Mutating a nanobody against a fish FYVE, RhoGEF and PH domain protein

The target was FYVE, RhoGEF and PH domain-containing protein 5-like isoform X1 from Notothenia coriiceps.

Target sequence: MSITQVTVTEEGSISGALQRSKKTKRNWKKLWFLLRDKVLYTYRVQEEKVASESLPLLGFTVKLPEKQWGEEEANVFQLYHKNTLYYSFRAEDTYTAERWVNAMEEATVL

Starting nanobody, numbered sequentially along the chain: QVQLQESGGGLVQAGGSLRLSCAASGSVSSDDYMGWYRQAPGKQREFVAISYDGLILYAGSVKGRFTISRDNAKNTVYLQMNSLEPEDTAVYYCNVFQNGENYWGQGTQVTVSA

Structure prediction before any mutation:
């Protein structure tokens, strides 16, 4: 079973592995995510049946890192609430990052 | 600081209904998130419903059965739960998300027997 691929279902959900860091702490942790019905579910590993977190994305904003942070991280994207950074994500490649950014942006509005 | 107090939990037969209430103390405005999460035995807390800036979002598993509503005069949010199933058994937590911070109530137990 490959865990490096992004899976998109006909229902419009997206799932796969991403690294996540809380705010700007740069403490990346590889987790499994499922975005379904505008809710981002977080699992510690793909095989878990129970999410460790469920986050409704309504009202969040997806942004790319600003250059003043000292480096341009390829494939990093971020969730903000208003002007406050909430989570940073890092995908394994540009294609995966773009798929997640598009999906999360759609989930931030009804 | 926001303090939250849930009420209305209890034991109910499958197919039944319950109405949860959550009173907020402190300053909460219409553009703050108010909502409900739940935690079943052996599981993590999961999203149920949220009200934000006049918009409402439900978790897929409760859509059509649960209704969130709000009384601004009482600074209170409600969760009407209909067609309850045993899988809805959990501690239900009121949530306010404001200025990047989550505030939680102590939780109220809902138990749905078969």
């Amino acid at each position: 079973m490959s865990i490096t691929q992004v899976t998109v279902t006909e229902e419009g959900s997206i799932s796969g592995a991403l690294q996540r860091s809380k705010k700007t702490k740069r403490n990346w942790k590889k987790l499994w995510f499922l975005l379904r019905d505008k809710v981002l579910y977080t699992y510690r590993v793909q095989e878990e049946k129970v999410a460790s977190e469920s986050l409704p994305l309504l009202g969040f904003t997806v942004k790319l890192p600003e250059k003043q942070w000292g480096e341009e991280e390829a494939n990093v994207f971020q969730l903000y609430h208003k002007n406050t950074l909430y989570y940073s994500f890092r995908a394994e490649d540009t294609y995966t990052a773009e798929r997640w950014v598009n999906a999360m942006e759609e989930a931030t509005v009804l | 600081q926001v303090q939250l107090q849930e009420s209305g939990g209890g034991l109910v037969q499958a197919g039944g209904s319950l109405r949860l209430s959550c009173a907020a103390s402190g300053s909460v405005s219409s553009d703050d998130y108010m909502g409900w999460y739940r935690q079943a035995p052996g599981k993590q807390r999961e999203f149920v419903a949220i009200s934000y800036d006049g918009l409402i979002l439900y978790a897929g598993s409760v859509k059509g059965r649960f209704t969130i509503s709000r009384d601004n005069a009482k600074n209170t949010v409600y969760l009407q739960m209909n067609s309850l199933e045993p899988e809805d058994t959990a501690v239900y937590y009121c949530n306010v998300f404001q200025n990047g911070e989550n505030y939680w109530g102590q939780g109220t137990q809902v138990t749905v027997s078969a």

All structures and effects on binding described here were computed, not measured.

The first design carried L57T in CDR2, and predicted affinity rose. The leucine had rested against target K38, P56 and L58, whereas the smaller threonine kept only K38. The nanobody shifted, bringing its Y33 onto target P56 and its Y37 onto target S54, and giving its Q44 a hydrogen bond to target Y43, while some other framework contacts lapsed. The gain probably came from this reseating. This design became the incumbent.

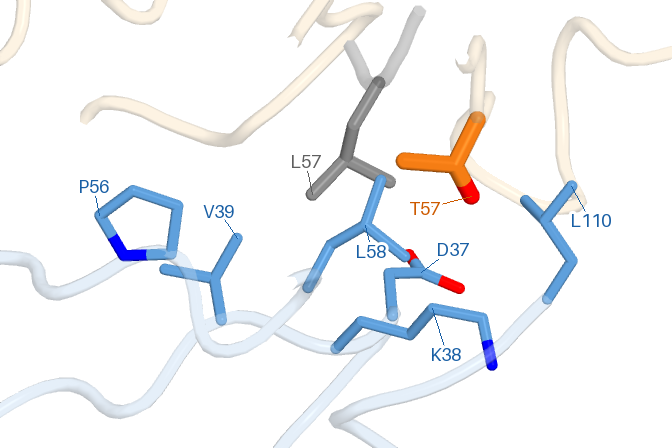
L57T near target K38, P56 and L58, with the old side chain gray, the new one orange and target residues blue. Each close-up shows one of several predicted models, with close polar atoms joined by dashes; the text goes by what most predictions agree on, which may be fewer bonds.

With Y33D+L55P, predicted affinity fell sharply, and no reliable binding pose emerged. In CDR1, Y33 had lain against target P56, L58 and H81, hydrogen bonding to H81 and the L58 backbone. In CDR2, L55 had touched target L58 and L110. Aspartate lacks tyrosine's ring and reach, and proline constrains a loop, so either could have been responsible.

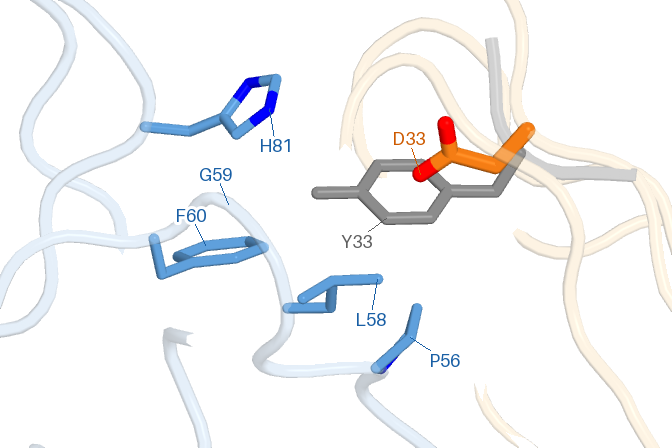
Y33D laid onto the earlier design's pose, beside target P56, L58 and H81.

N99S in CDR3 left predicted affinity about the same. Both small polar side chains only grazed target Y86. A salt bridge appeared elsewhere, between binder E46 and target R36, without evident benefit. The incumbent stayed.

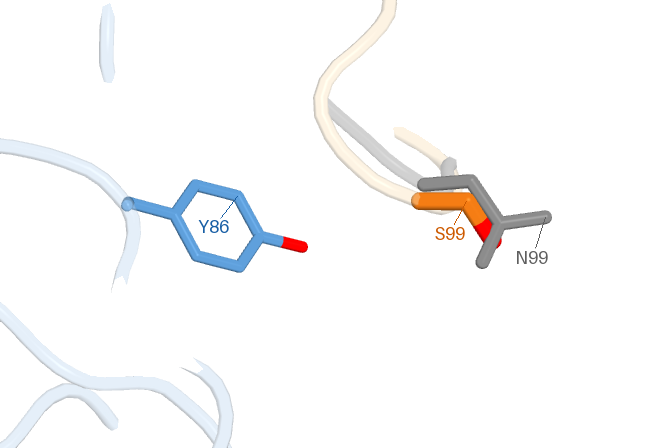
N99S beside target Y86.

T57S+F97W also made little difference to predicted affinity and was not kept. Serine loosened the contact with target K38. In CDR3, phenylalanine had covered target L55, P56 and F60, while tryptophan reached L55, F60, H81 and Y86. Binder G100 lost its backbone hydrogen bond to target Y86. A larger ring seemed tolerable, though the two mutations could have offset each other.

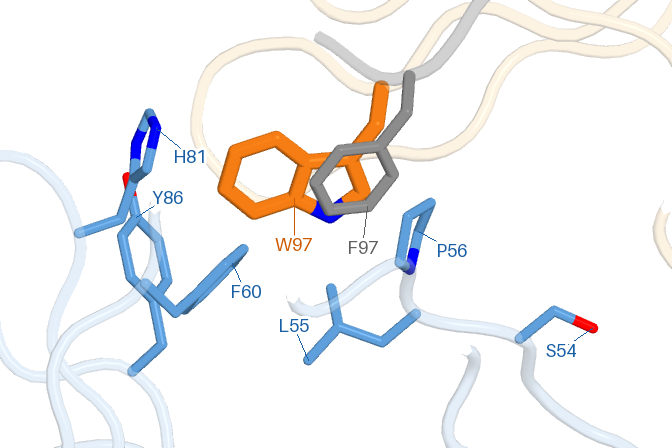
F97W with target L55, P56, F60, H81 and Y86.

Predicted affinity held steady with D31E in CDR1. Both acids formed a salt bridge with target K82, whose flexible side chain could presumably accommodate either length. The incumbent kept aspartate.

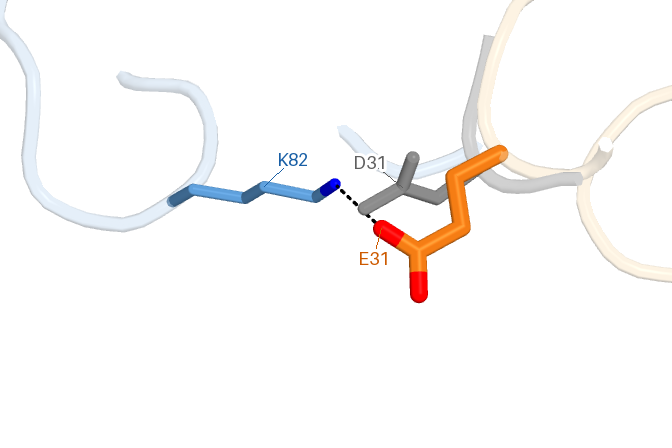
D31E beside target K82.

F97N caused a large fall in predicted affinity. Asparagine still touched target P56 and made a hydrogen bond to the S54 backbone, but gave up L55 and F60. Binder Y37 also left target S54. A hydrogen bond was apparently poor compensation for removing a ring from this nonpolar patch.

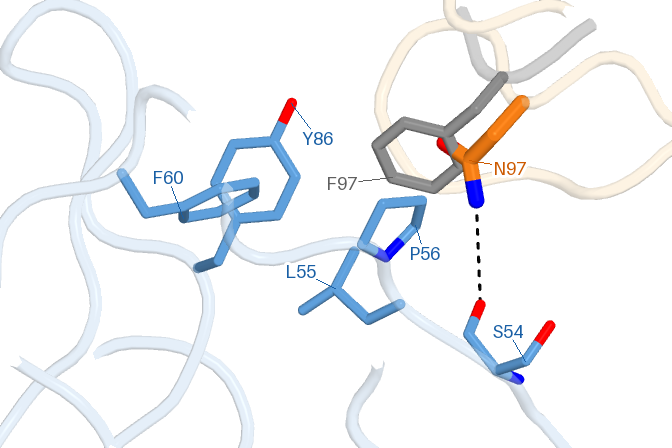
F97N with target S54, L55, P56 and F60.

For V28I+G100L, predicted affinity fell steeply. Position 28 in CDR1 had no consistent target contact with either residue. In CDR3, leucine traded glycine's backbone hydrogen bond to target Y86 for packing against H81, T84 and Y86. Meanwhile binder Y33 and F97 left target P56, and binder Y52 lost its hydrogen bond to target H81. The added bulk may have disturbed neighboring contacts, although V28I could have contributed.

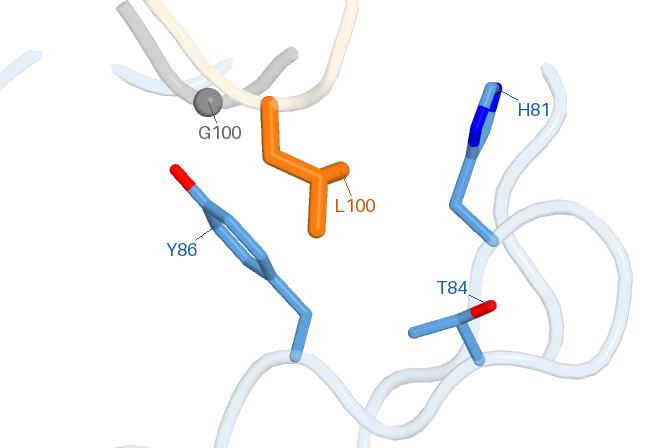
G100L with target H81, T84 and Y86.

L55V lowered predicted affinity. Valine still touched target L58 and L110, but binder Y52 lost contact with target G59. The shorter side chain, branched close to the backbone, may have altered how CDR2 sat.

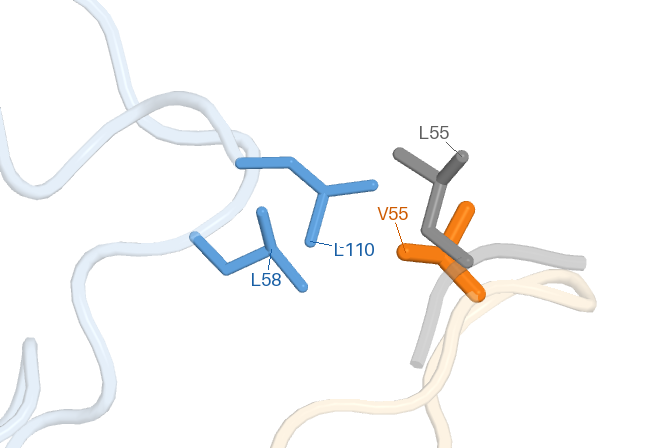
L55V beside target L58 and L110.

L55Q, at the same position, left predicted affinity essentially unchanged and was not adopted. Glutamine kept target L110 but not L58. Since a polar residue was tolerated where valine was not, length or backbone preference seemed to matter more than hydrophobicity.

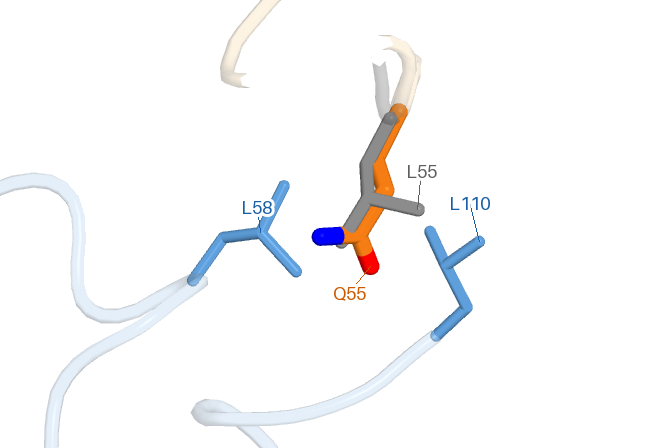
L55Q beside target L58 and L110.

Predicted affinity fell with G100V. Valine leaned on target Y86 in place of glycine's backbone hydrogen bond. That bond had also vanished in T57S+F97W at no net cost, so its loss was an incomplete explanation. Together with the leucine design, this suggested that the loop needed glycine's small size or conformational freedom.

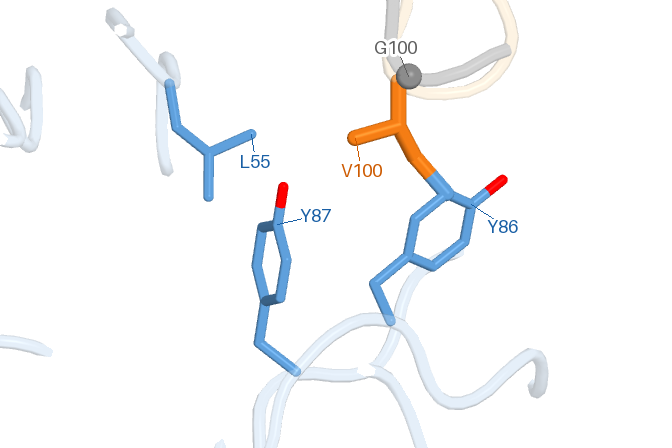
G100V near target L55, Y86 and Y87.

The CDR2 pair I56L+T57S raised predicted affinity and became the incumbent. Position 56 only brushed target L110 before and after. Threonine 57 had packed against target K38, while serine lightly touched K38, L58 and L110. Nearby, binder A59 gained contact with target D37. The loop may have settled more comfortably, but neither mutation was tested alone, so the credit belonged to the pair.

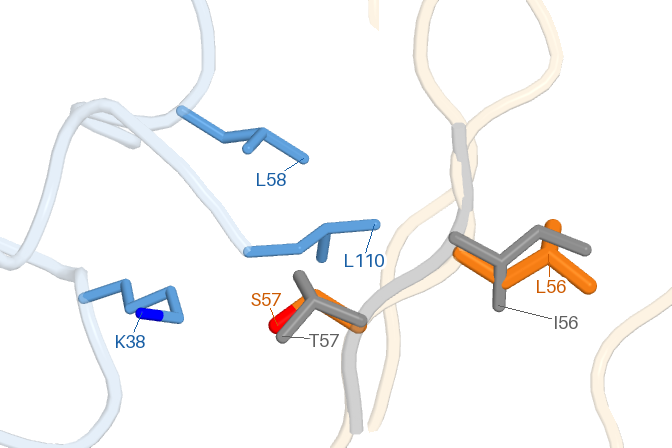
I56L+T57S near target K38, L58 and L110.

N102M in CDR3 produced no clear change in predicted affinity and was set aside. Asparagine had hydrogen bonded to the backbone of target S54, whereas methionine lay against P56. Binder Y37, Q44 and F97 lost contacts with target S54, K49 and Y86, respectively. The new nonpolar packing may have balanced these losses.

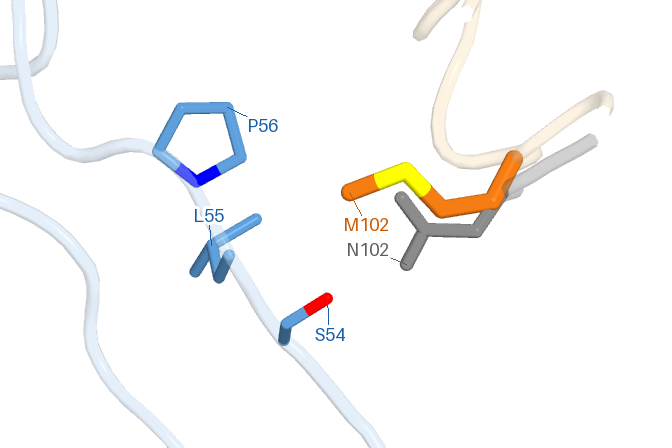
N102M with target S54, L55 and P56.

Y33M alone sent predicted affinity far down and left no dependable pose. Methionine could offer nonpolar surface, but neither a flat ring for target P56 and H81 nor a hydroxyl for bonding to H81 and the L58 backbone. Together with the design carrying Y33D, this pointed to the tyrosine as an anchor.

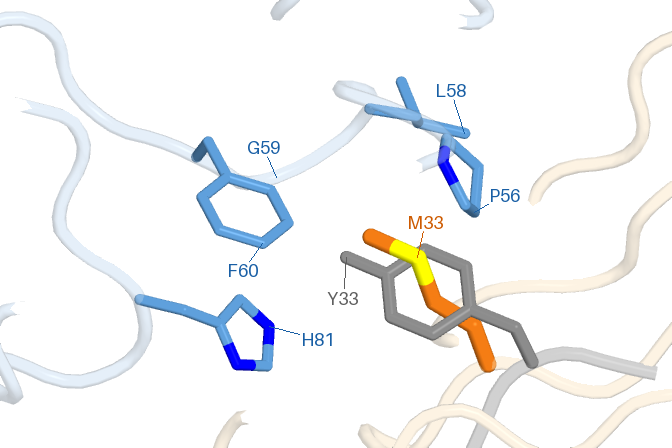
Y33M with target P56, L58, F60 and H81.

With F97Y, predicted affinity rose, giving a new incumbent. Tyrosine kept phenylalanine's contacts with target L55, P56 and Y86, and added packing and a hydrogen bond to E53. It left target F60, which binder Y33 picked up while giving up its own packing on H81. Unlike asparagine, tyrosine supplied a polar group while retaining the ring, which probably explained the gain.

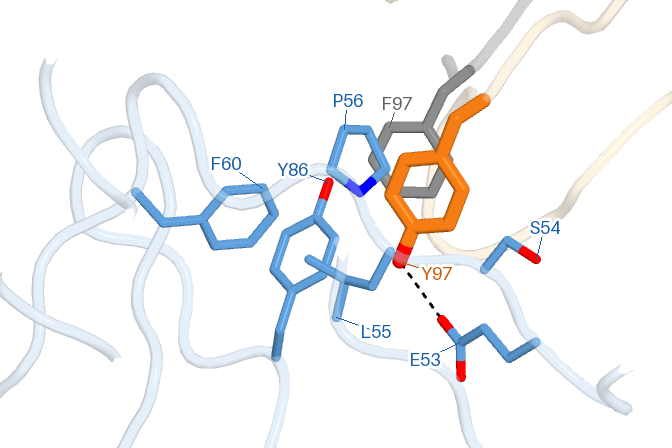
F97Y with target E53, L55, P56, F60 and Y86.

S57D+Y97I reduced predicted affinity. Aspartate sat more closely against target K38 and L110 than serine had. Isoleucine kept only target P56, losing E53, L55 and Y86. Binder Y33 also left target F60, and binder Q44 left target E48 and K49. The result fitted a preference for an aromatic residue at 97, though the aspartate's share was unknown.

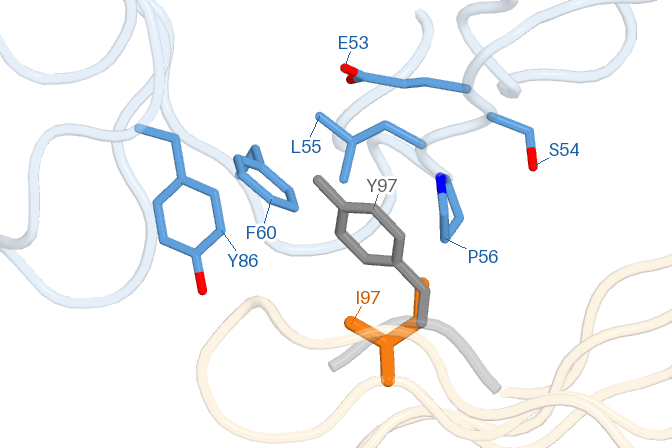
Y97I with target E53, L55, P56 and Y86.

Predicted affinity was about level after L56K, so the incumbent remained. Lysine, like leucine, made only glancing contact with target L110. The position was probably exposed enough to accept a charge.

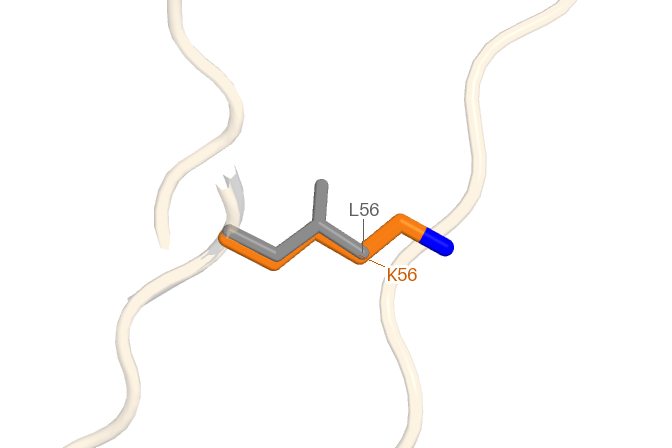
L56K, with no target residue close enough to be drawn.

S30D+N102H brought a fall in predicted affinity. Position 30 in CDR1 made no lasting target contact either way. Histidine kept asparagine's hydrogen bond to the target S54 backbone and added another to that residue. However, binder Y37 lost target S54, and binder Q44 exchanged target E48 and K49 for a bond to the A51 backbone. Similar losses had been tolerated with N102M, so the contacts did not clearly explain the fall or assign it to either mutation.

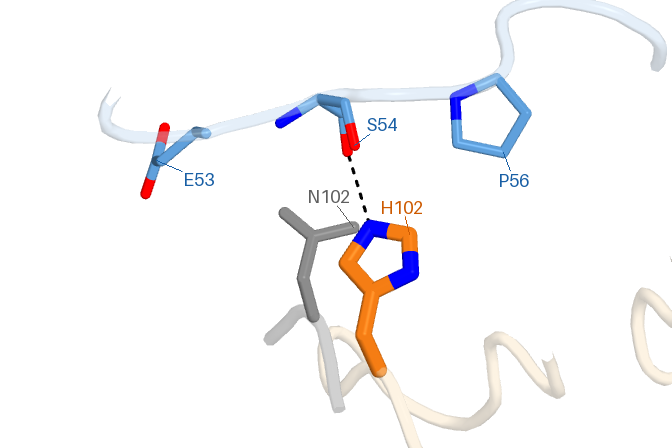
N102H with target E53, S54 and P56.

The best design overall was the incumbent established by F97Y. It differed from the start by I56L+L57S+F97Y, with a confidently modelled interface and much higher predicted affinity.

Final nanobody: QVQLQESGGGLVQAGGSLRLSCAASGSVSSDDYMGWYRQAPGKQREFVAISYDGLLSYAGSVKGRFTISRDNAKNTVYLQMNSLEPEDTAVYYCNVYQNGENYWGQGTQVTVSA

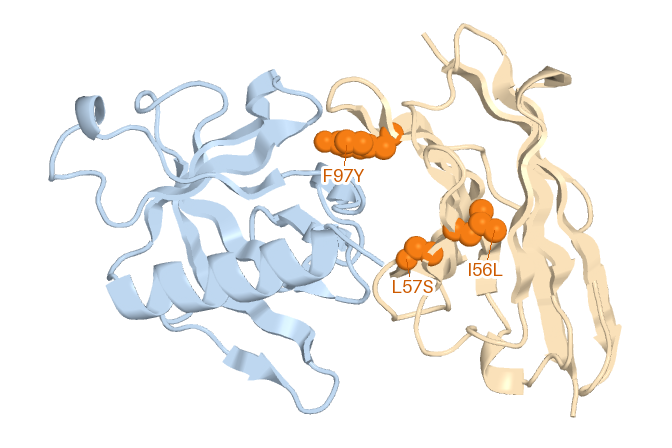
The final complex, with the target pale blue, the binder pale orange and side chains that differ from the start as orange spheres.

For this target, the predictions favor aromatic residues over the patch formed by its L55, P56, L58, F60, H81 and Y86, ideally with hydroxyls that reach polar partners. Binder Y33 bonds to target H81 and the L58 backbone, and binder Y97 to target E53. Binder I50 and Y52 add packing on target P56 and L58, and framework residues Y37, Q44, R45 and F47 extend the interface toward target V39, Y41, Y43 and K49, although none of these binder positions was varied.

Around that core, the predictions favor a small residue such as serine or threonine at binder position 57, leucine or glutamine at 55, and glycine at 100. Either acid at 31 pairs with target K82, positions 56 and 99 allow some latitude, and 102 accepts asparagine or methionine. They argue against replacing tyrosine 33, removing the ring at 97, putting valine or proline at 55, or adding bulk at 100.